Scientist: The target is the ribonuclease VapC from Bacteroidales, with this sequence: MKGFILDTDTWIEYFRHRGGVETHIAATPANQIFASEVSIAELTYGTLHSKAVERHLQEPKEIEETFTILPLGDWTRDYAEIRQSLASQGLIVGDFDIMIAVTARHHGLTVVTQNTKHFEKISGIQCVDWI

The starting minibinder is: QRSRRAREAAEAVRPALERLRRQGMIPPIERAVRDSGDPEIARAFRRALAGDADGLSEDAARRLVRFILRASHRLQ

All structures and effects on binding here are computed predictions, not measurements.

The first step makes the edits Arg66Glu and Leu69Ala in the binder's fourth helix. Arg66 lies against the target's Tyr14 and forms a salt bridge with its Glu62, while Leu69 touches its Ile25. Tell me plainly, does this help or harm?

Colleague: It harms predicted binding, and no reliable complex emerges. Glutamate would probably repel the target's Glu62, and alanine would cover less of Ile25, but their effects can't be separated.

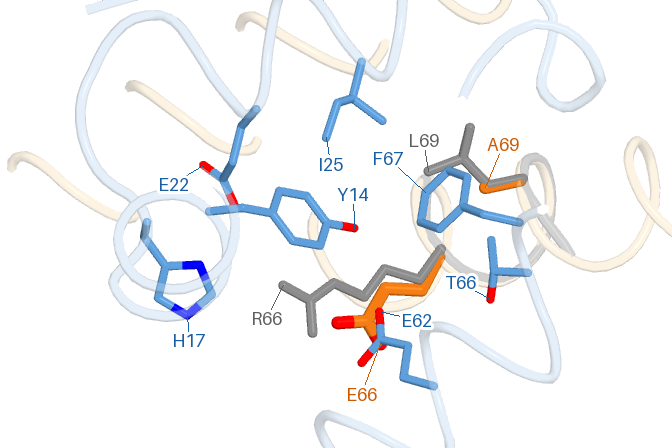
Arg66Glu and Leu69Ala are overlaid on the earlier pose near target Tyr14, Ile25 and Glu62, with old side chains gray, new ones orange and target residues blue. Only one of the repeated predictions is pictured each time, with dashes for its possible hydrogen bonds; the discussion ignores those that don't recur across predictions.

Scientist: Could you say whether Arg2Pro is favourable? Binder Arg2 sits in a loop, with no lasting target contact.

Colleague: It's predicted to be neutral, so the starting sequence remains the working design. Proline makes no contact either, which may be why it's tolerated, although binder Arg19 and Arg70 lose contacts with target Thr28 and Thr66.

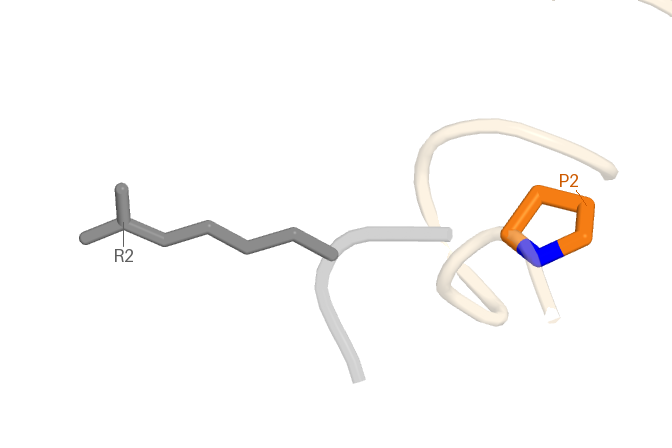
Arg2Pro is shown with the old binder overlaid on the new pose and no target residue nearby.

Scientist: Next come Arg19Trp, Arg22Val and Arg62Tyr. In the first helix, Arg19 hydrogen-bonds to the target backbone at Ala26 and Thr28, and Arg22 at Ala27. In the fourth, Arg62 hydrogen-bonds to target His17 and pairs with its Glu22. True or false: these edits strengthen binding.

Colleague: False; predicted binding weakens, with no dependable placement of the binder. The replacements probably can't reproduce arginine's long, charged reach, though no single edit can be blamed.

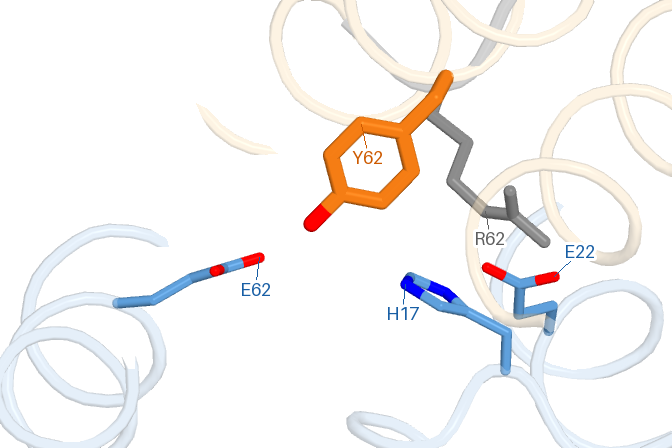
Arg62Tyr is overlaid on the earlier pose beside target His17, Glu22 and Glu62.

Scientist: Should Pro15Thr count as a gain of binding? Pro15, in the first helix, touches target Ala27.

Colleague: Yes, a large predicted gain, and it enters the working design. Thr15 nestles against target Thr23, Ala26 and Ala27, while binder Ala12 and Val65 reach target Glu22. Removing proline may relax the helix, and threonine's compact side chain seems to suit this patch of small residues.

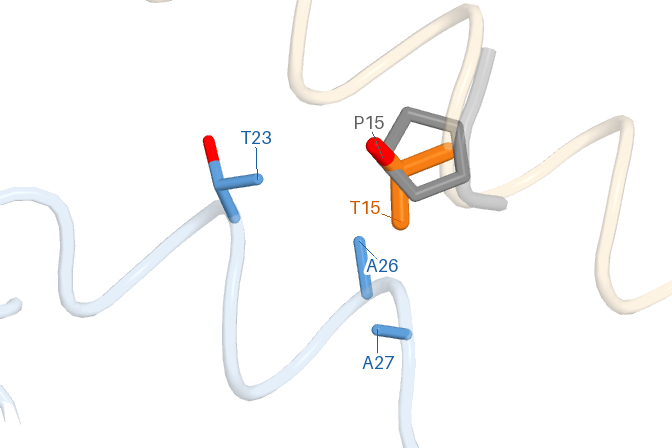
Pro15Thr is shown against target Thr23, Ala26 and Ala27.

Scientist: Does Arg47Ile help or harm? Arg47, in the third helix, has no consistent contact with the target.

Colleague: It harms predicted binding, so Arg47 stays. Isoleucine doesn't reach the target either, and binder Val65 loses touch with target Glu22. The contacts offer no clear explanation.

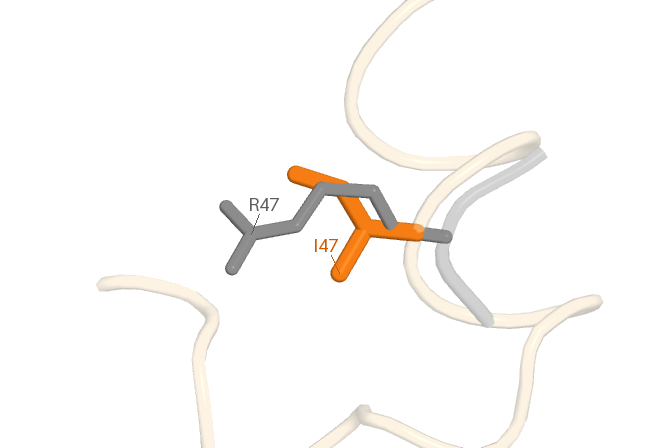
Arg47Ile is shown with no target residue close enough to draw.

Scientist: Is Arg47Ile favourable together with Ser72Glu? Ser72, in the fourth helix, only grazes target Ala30.

Colleague: Yes, strongly so in the prediction, and both join the working design. Glu72 rests against Ala30, as binder Leu69 now does. Binder Arg19 and Arg62 add contacts with target Ala27 and Glu22, though Gln76 loses a hydrogen bond to target Asn31. Since Ile47 alone was unfavourable, glutamate's longer reach is the likelier cause, but it isn't tested alone.

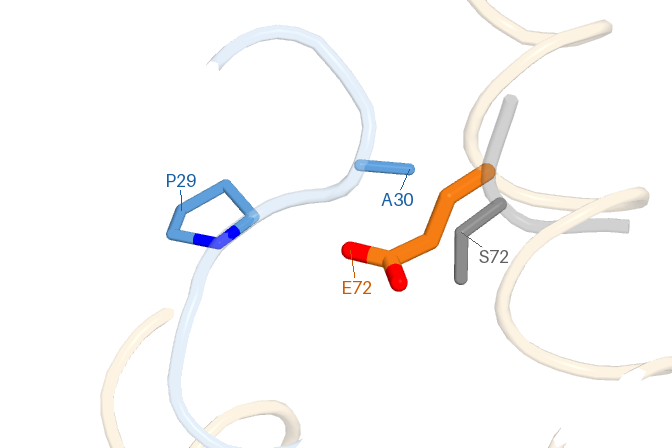
Ser72Glu is shown beside target Pro29 and Ala30.

Scientist: True or false: Ser3Thr strengthens binding. Ser3 is a binder loop residue with no persistent target contact.

Colleague: False; predicted binding is essentially unchanged, and Ser3 stays. Binder Arg62 fits less snugly against target Glu22, but Thr3 remains off the interface, where an extra methyl presumably matters little.

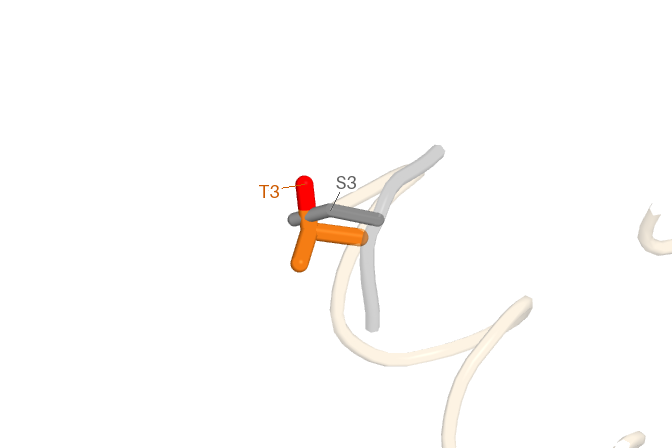
Ser3Thr is shown with no target residue nearby.

Scientist: Do Gln23Glu and Glu72Leu make a gain-of-binding variant? Gln23, in the first helix, brushes target Pro29, and Glu72 rests against target Ala30.

Colleague: No, the predicted loss is large. Neither new residue keeps a stable contact. Binder Arg19 loses packing with target Ala27 and Thr28, and Arg66 with target Glu62, despite gaining a hydrogen bond to Tyr14's backbone. The binder seems to shift, so a greasier side chain doesn't guarantee better packing.

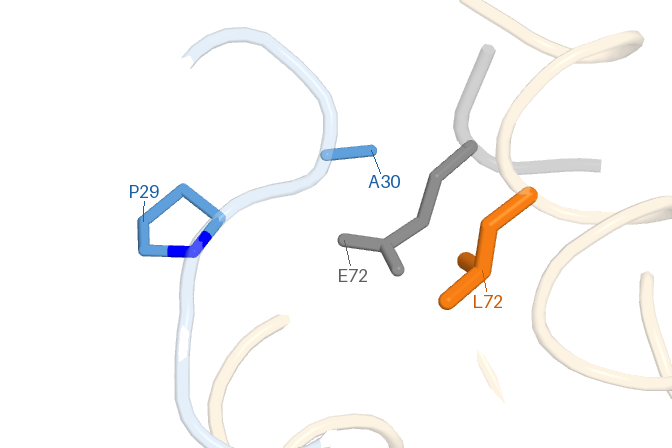
Glu72Leu is shown near target Pro29 and Ala30.

Scientist: Plainly, does Arg19Leu help or harm? Arg19 hydrogen-bonds to the backbone of target Ala26 and lies along Ala27, Thr28 and Pro29.

Colleague: It harms predicted binding, so Arg19 stays. Leucine keeps Thr28 and Pro29 but loses Ala27 and the hydrogen bond. Binder Glu72 gains a bond to target Ala30's backbone, while Leu69 leaves that residue. Ala26 lies near the end of a target helix, where exposed carbonyls likely favour a donor such as arginine.

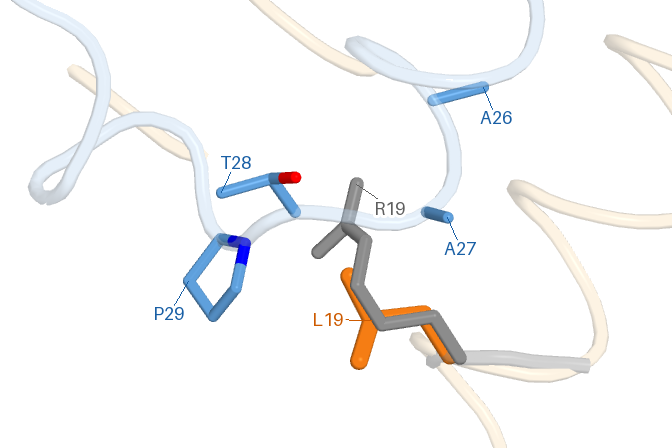
Arg19Leu is shown against target Ala26, Ala27, Thr28 and Pro29.

Scientist: Would Ala12Asp with Gln76Arg be favourable? Ala12, in the first helix, skims target Glu22, Thr23 and Ala26. Gln76, at the binder's tip, touches target Asn31.

Colleague: No, the prediction is unfavourable, even though Asp12 hydrogen-bonds to Thr23 and Arg76 to Asn31. Asp12 brings negative charge close to Glu22, and binder Thr15, Arg19 and Arg62 each lose some packing. Repulsion may outweigh the new bonds, though neither edit is isolated.

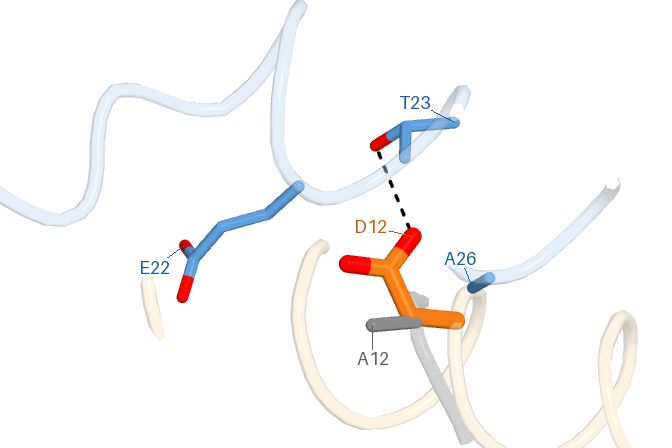
Ala12Asp is shown beside target Glu22, Thr23 and Ala26.

Scientist: True or false: Arg62Met, Glu72Lys and Gln76Thr strengthen binding. Arg62 engages target His17 and Glu22, Glu72 touches target Ala30, and Gln76 touches target Asn31.

Colleague: False; predicted binding is much weaker, and no convincing complex forms. Methionine can't supply Arg62's salt bridge, which is one plausible cause, but the charge reversal at 72 or the shorter tip could contribute.

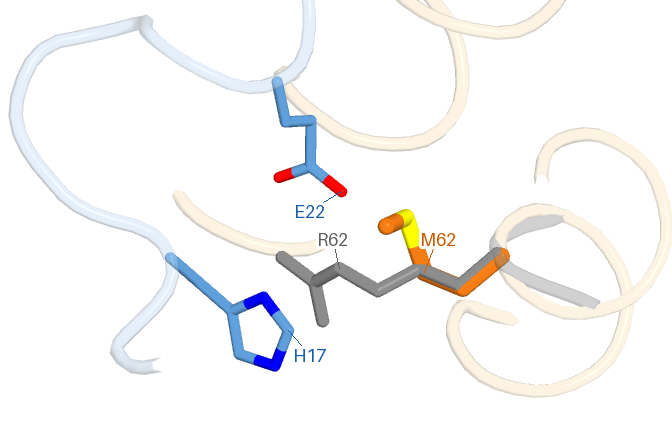
Arg62Met is overlaid on the earlier pose near target His17 and Glu22.

Scientist: Should Arg5Phe with Leu69Asn count as a gain? Arg5, in the first helix, hydrogen-bonds to target Arg16's backbone and touches His17. Leu69 meets target Ile25, Ala30 and Thr66.

Colleague: No, predicted binding falls sharply. Phe5 keeps His17 without the hydrogen bond, and Asn69 retains only Thr66. Polar asparagine probably suits this largely hydrophobic patch poorly, although either edit could be responsible.

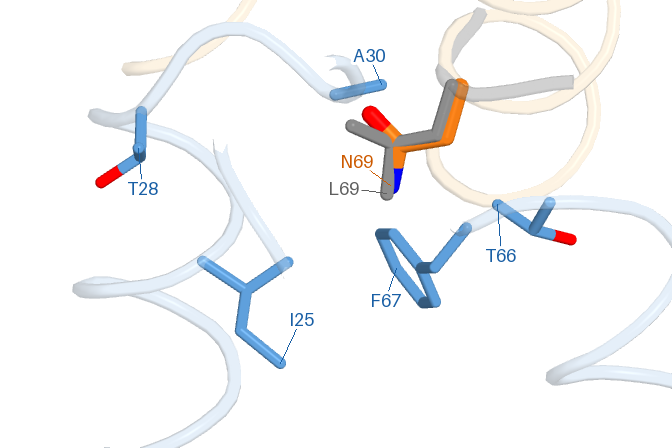
Leu69Asn is shown among target Ile25, Thr28, Ala30, Thr66 and Phe67.

Scientist: Do Thr15Val and Arg19Tyr help or harm? Thr15 touches target Thr23, Ala26 and Ala27, while Arg19 spans target Ala26 to Pro29.

Colleague: They harm predicted binding badly. Val15 loses Thr23, and Tyr19 keeps only Pro29. Binder Glu8 gains a hydrogen bond to target Gly19, apparently without compensating. As with leucine, losing Arg19's backbone bond may matter, and so may losing threonine's hydroxyl.

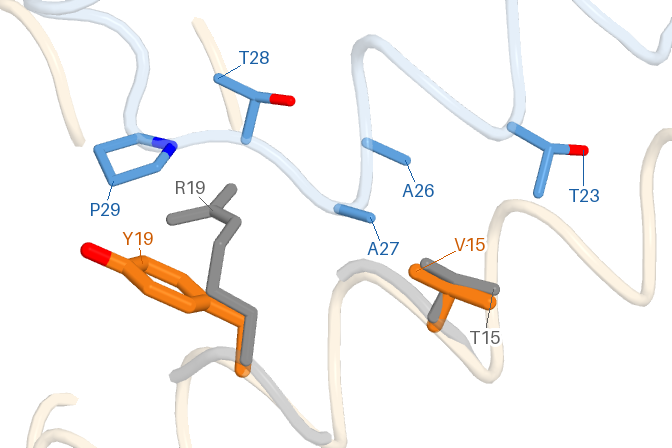
Thr15Val and Arg19Tyr are shown against target Thr23 and Ala26 through Pro29.

Scientist: Could you say whether Arg19Pro with Arg70His is favourable? Arg19 holds that same stretch, and Arg70, in the fourth helix, lies against target Glu65 and Thr66.

Colleague: It's predicted to be very unfavourable, with no trustworthy binding arrangement. Proline can't donate a hydrogen bond and may distort the first helix. Histidine, shorter and mostly neutral, may also suit Glu65 less well.

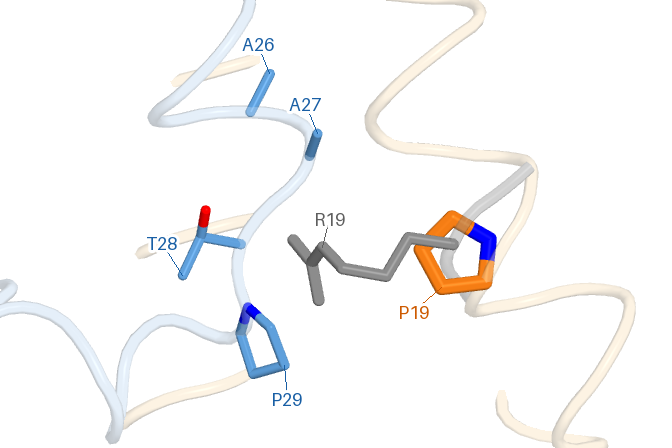
Arg19Pro is overlaid on the earlier pose beside target Ala26 through Pro29.

Scientist: True or false: Ala12Val and Gln23Tyr strengthen binding. Ala12 lightly touches target Glu22, Thr23 and Ala26, and Gln23 just reaches target Pro29.

Colleague: False; predicted binding hardly moves, and neither is kept. Val12 meets Glu22 and Tyr23 settles against Pro29, but binder Leu69 and Glu72 lose target Ala30, and Arg62 loses packing with target Glu22. Gains and losses may cancel.

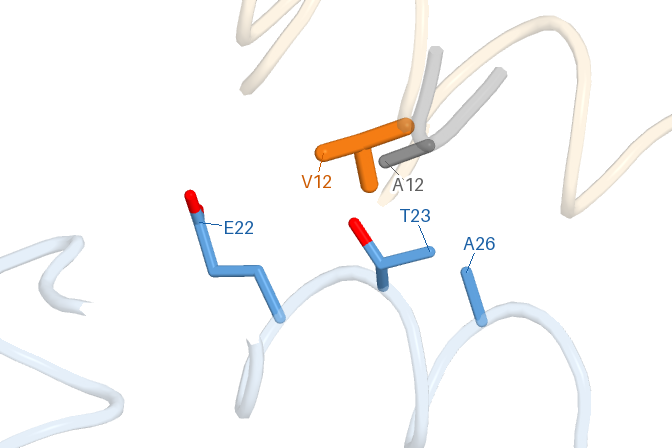
Ala12Val is shown beside target Glu22, Thr23 and Ala26.

Scientist: Do Ala6Glu, Gln23Glu and Pro27Glu gain binding? Ala6, in the first helix, and Pro27, in the second, make no regular target contact. Gln23 brushes target Pro29.

Colleague: Yes, predicted binding improves, and all three enter the working design. The contacts don't explain it: Glu6 and Glu27 stay off the interface, Glu23 only skims Pro29, and binder Arg62 loses some packing with target Glu22. Glutamates might stabilise this arginine-rich binder. Glu23's presence here also points to Leu72 as the likelier problem in their earlier pairing.

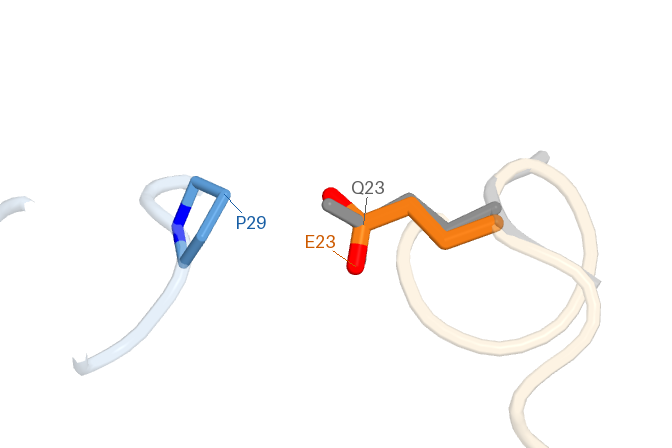
Gln23Glu is shown near target Pro29.

Scientist: Do Arg19Tyr, Glu23Ile and Arg62Gln help or harm? Arg19 bonds to target Ala26's backbone, Glu23 skims target Pro29, and Arg62 engages target His17 and Glu22.

Colleague: They harm predicted binding severely, leaving no credible complex, so the working design stands. Removing polar anchors from both contacting helices is the likely reason, though the individual costs are unknown.

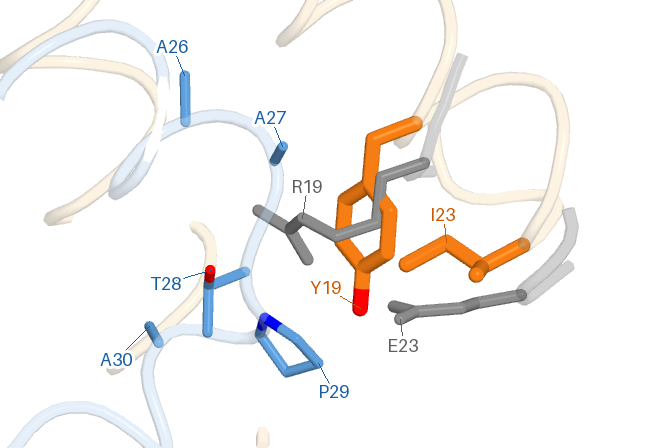
Arg19Tyr and Glu23Ile are shown near target Ala26 through Ala30.

Scientist: Which design is best overall?

Colleague: The one carrying Ala6Glu, Pro15Thr, Gln23Glu, Pro27Glu, Arg47Ile and Ser72Glu. Its modelled interface is confident, and its predicted binding is far better than the start's. Its sequence is: QRSRREREAAEAVRTALERLRREGMIEPIERAVRDSGDPEIARAFRIALAGDADGLSEDAARRLVRFILRAEHRLQ

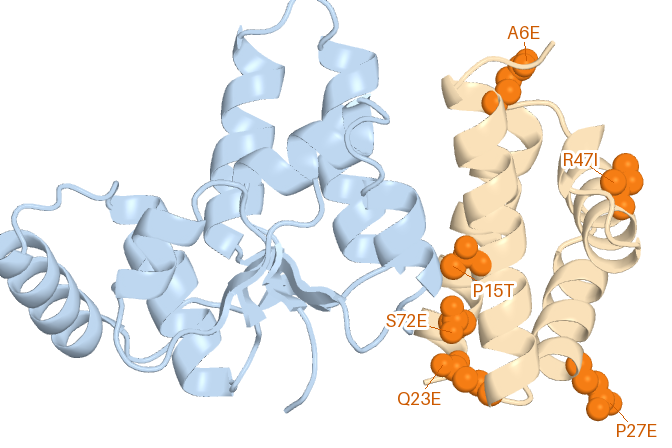
The final complex shows the target in pale blue, the binder in pale orange and the changed side chains as orange spheres.

Scientist: What does this target want from a binder?

Colleague: The predictions favour packing and polar anchors from the first and fourth helices. In the first, they favour compact threonine at 15 against target Thr23, Ala26 and Ala27, and arginine at 19 bonding to Ala26's backbone. These are the positions best supported by single edits.

In the fourth, they favour Arg62 at target His17 and Glu22, Arg66 and Arg70 beside target Glu62 and Glu65, hydrophobic Leu69 against target Ile25, Ala30 and Phe67, and Glu72 reaching Ala30. That evidence comes from combined edits, so it is less certain. Binder Arg5, His73 and Gln76 complete the interface at target His17, Phe67 and Asn31.

The predictions argue against proline at 15, replacing the anchoring arginines, a small or polar residue at 69, and acidic side chains facing the target's glutamates. Added glutamates fare better at the rim or away from the interface.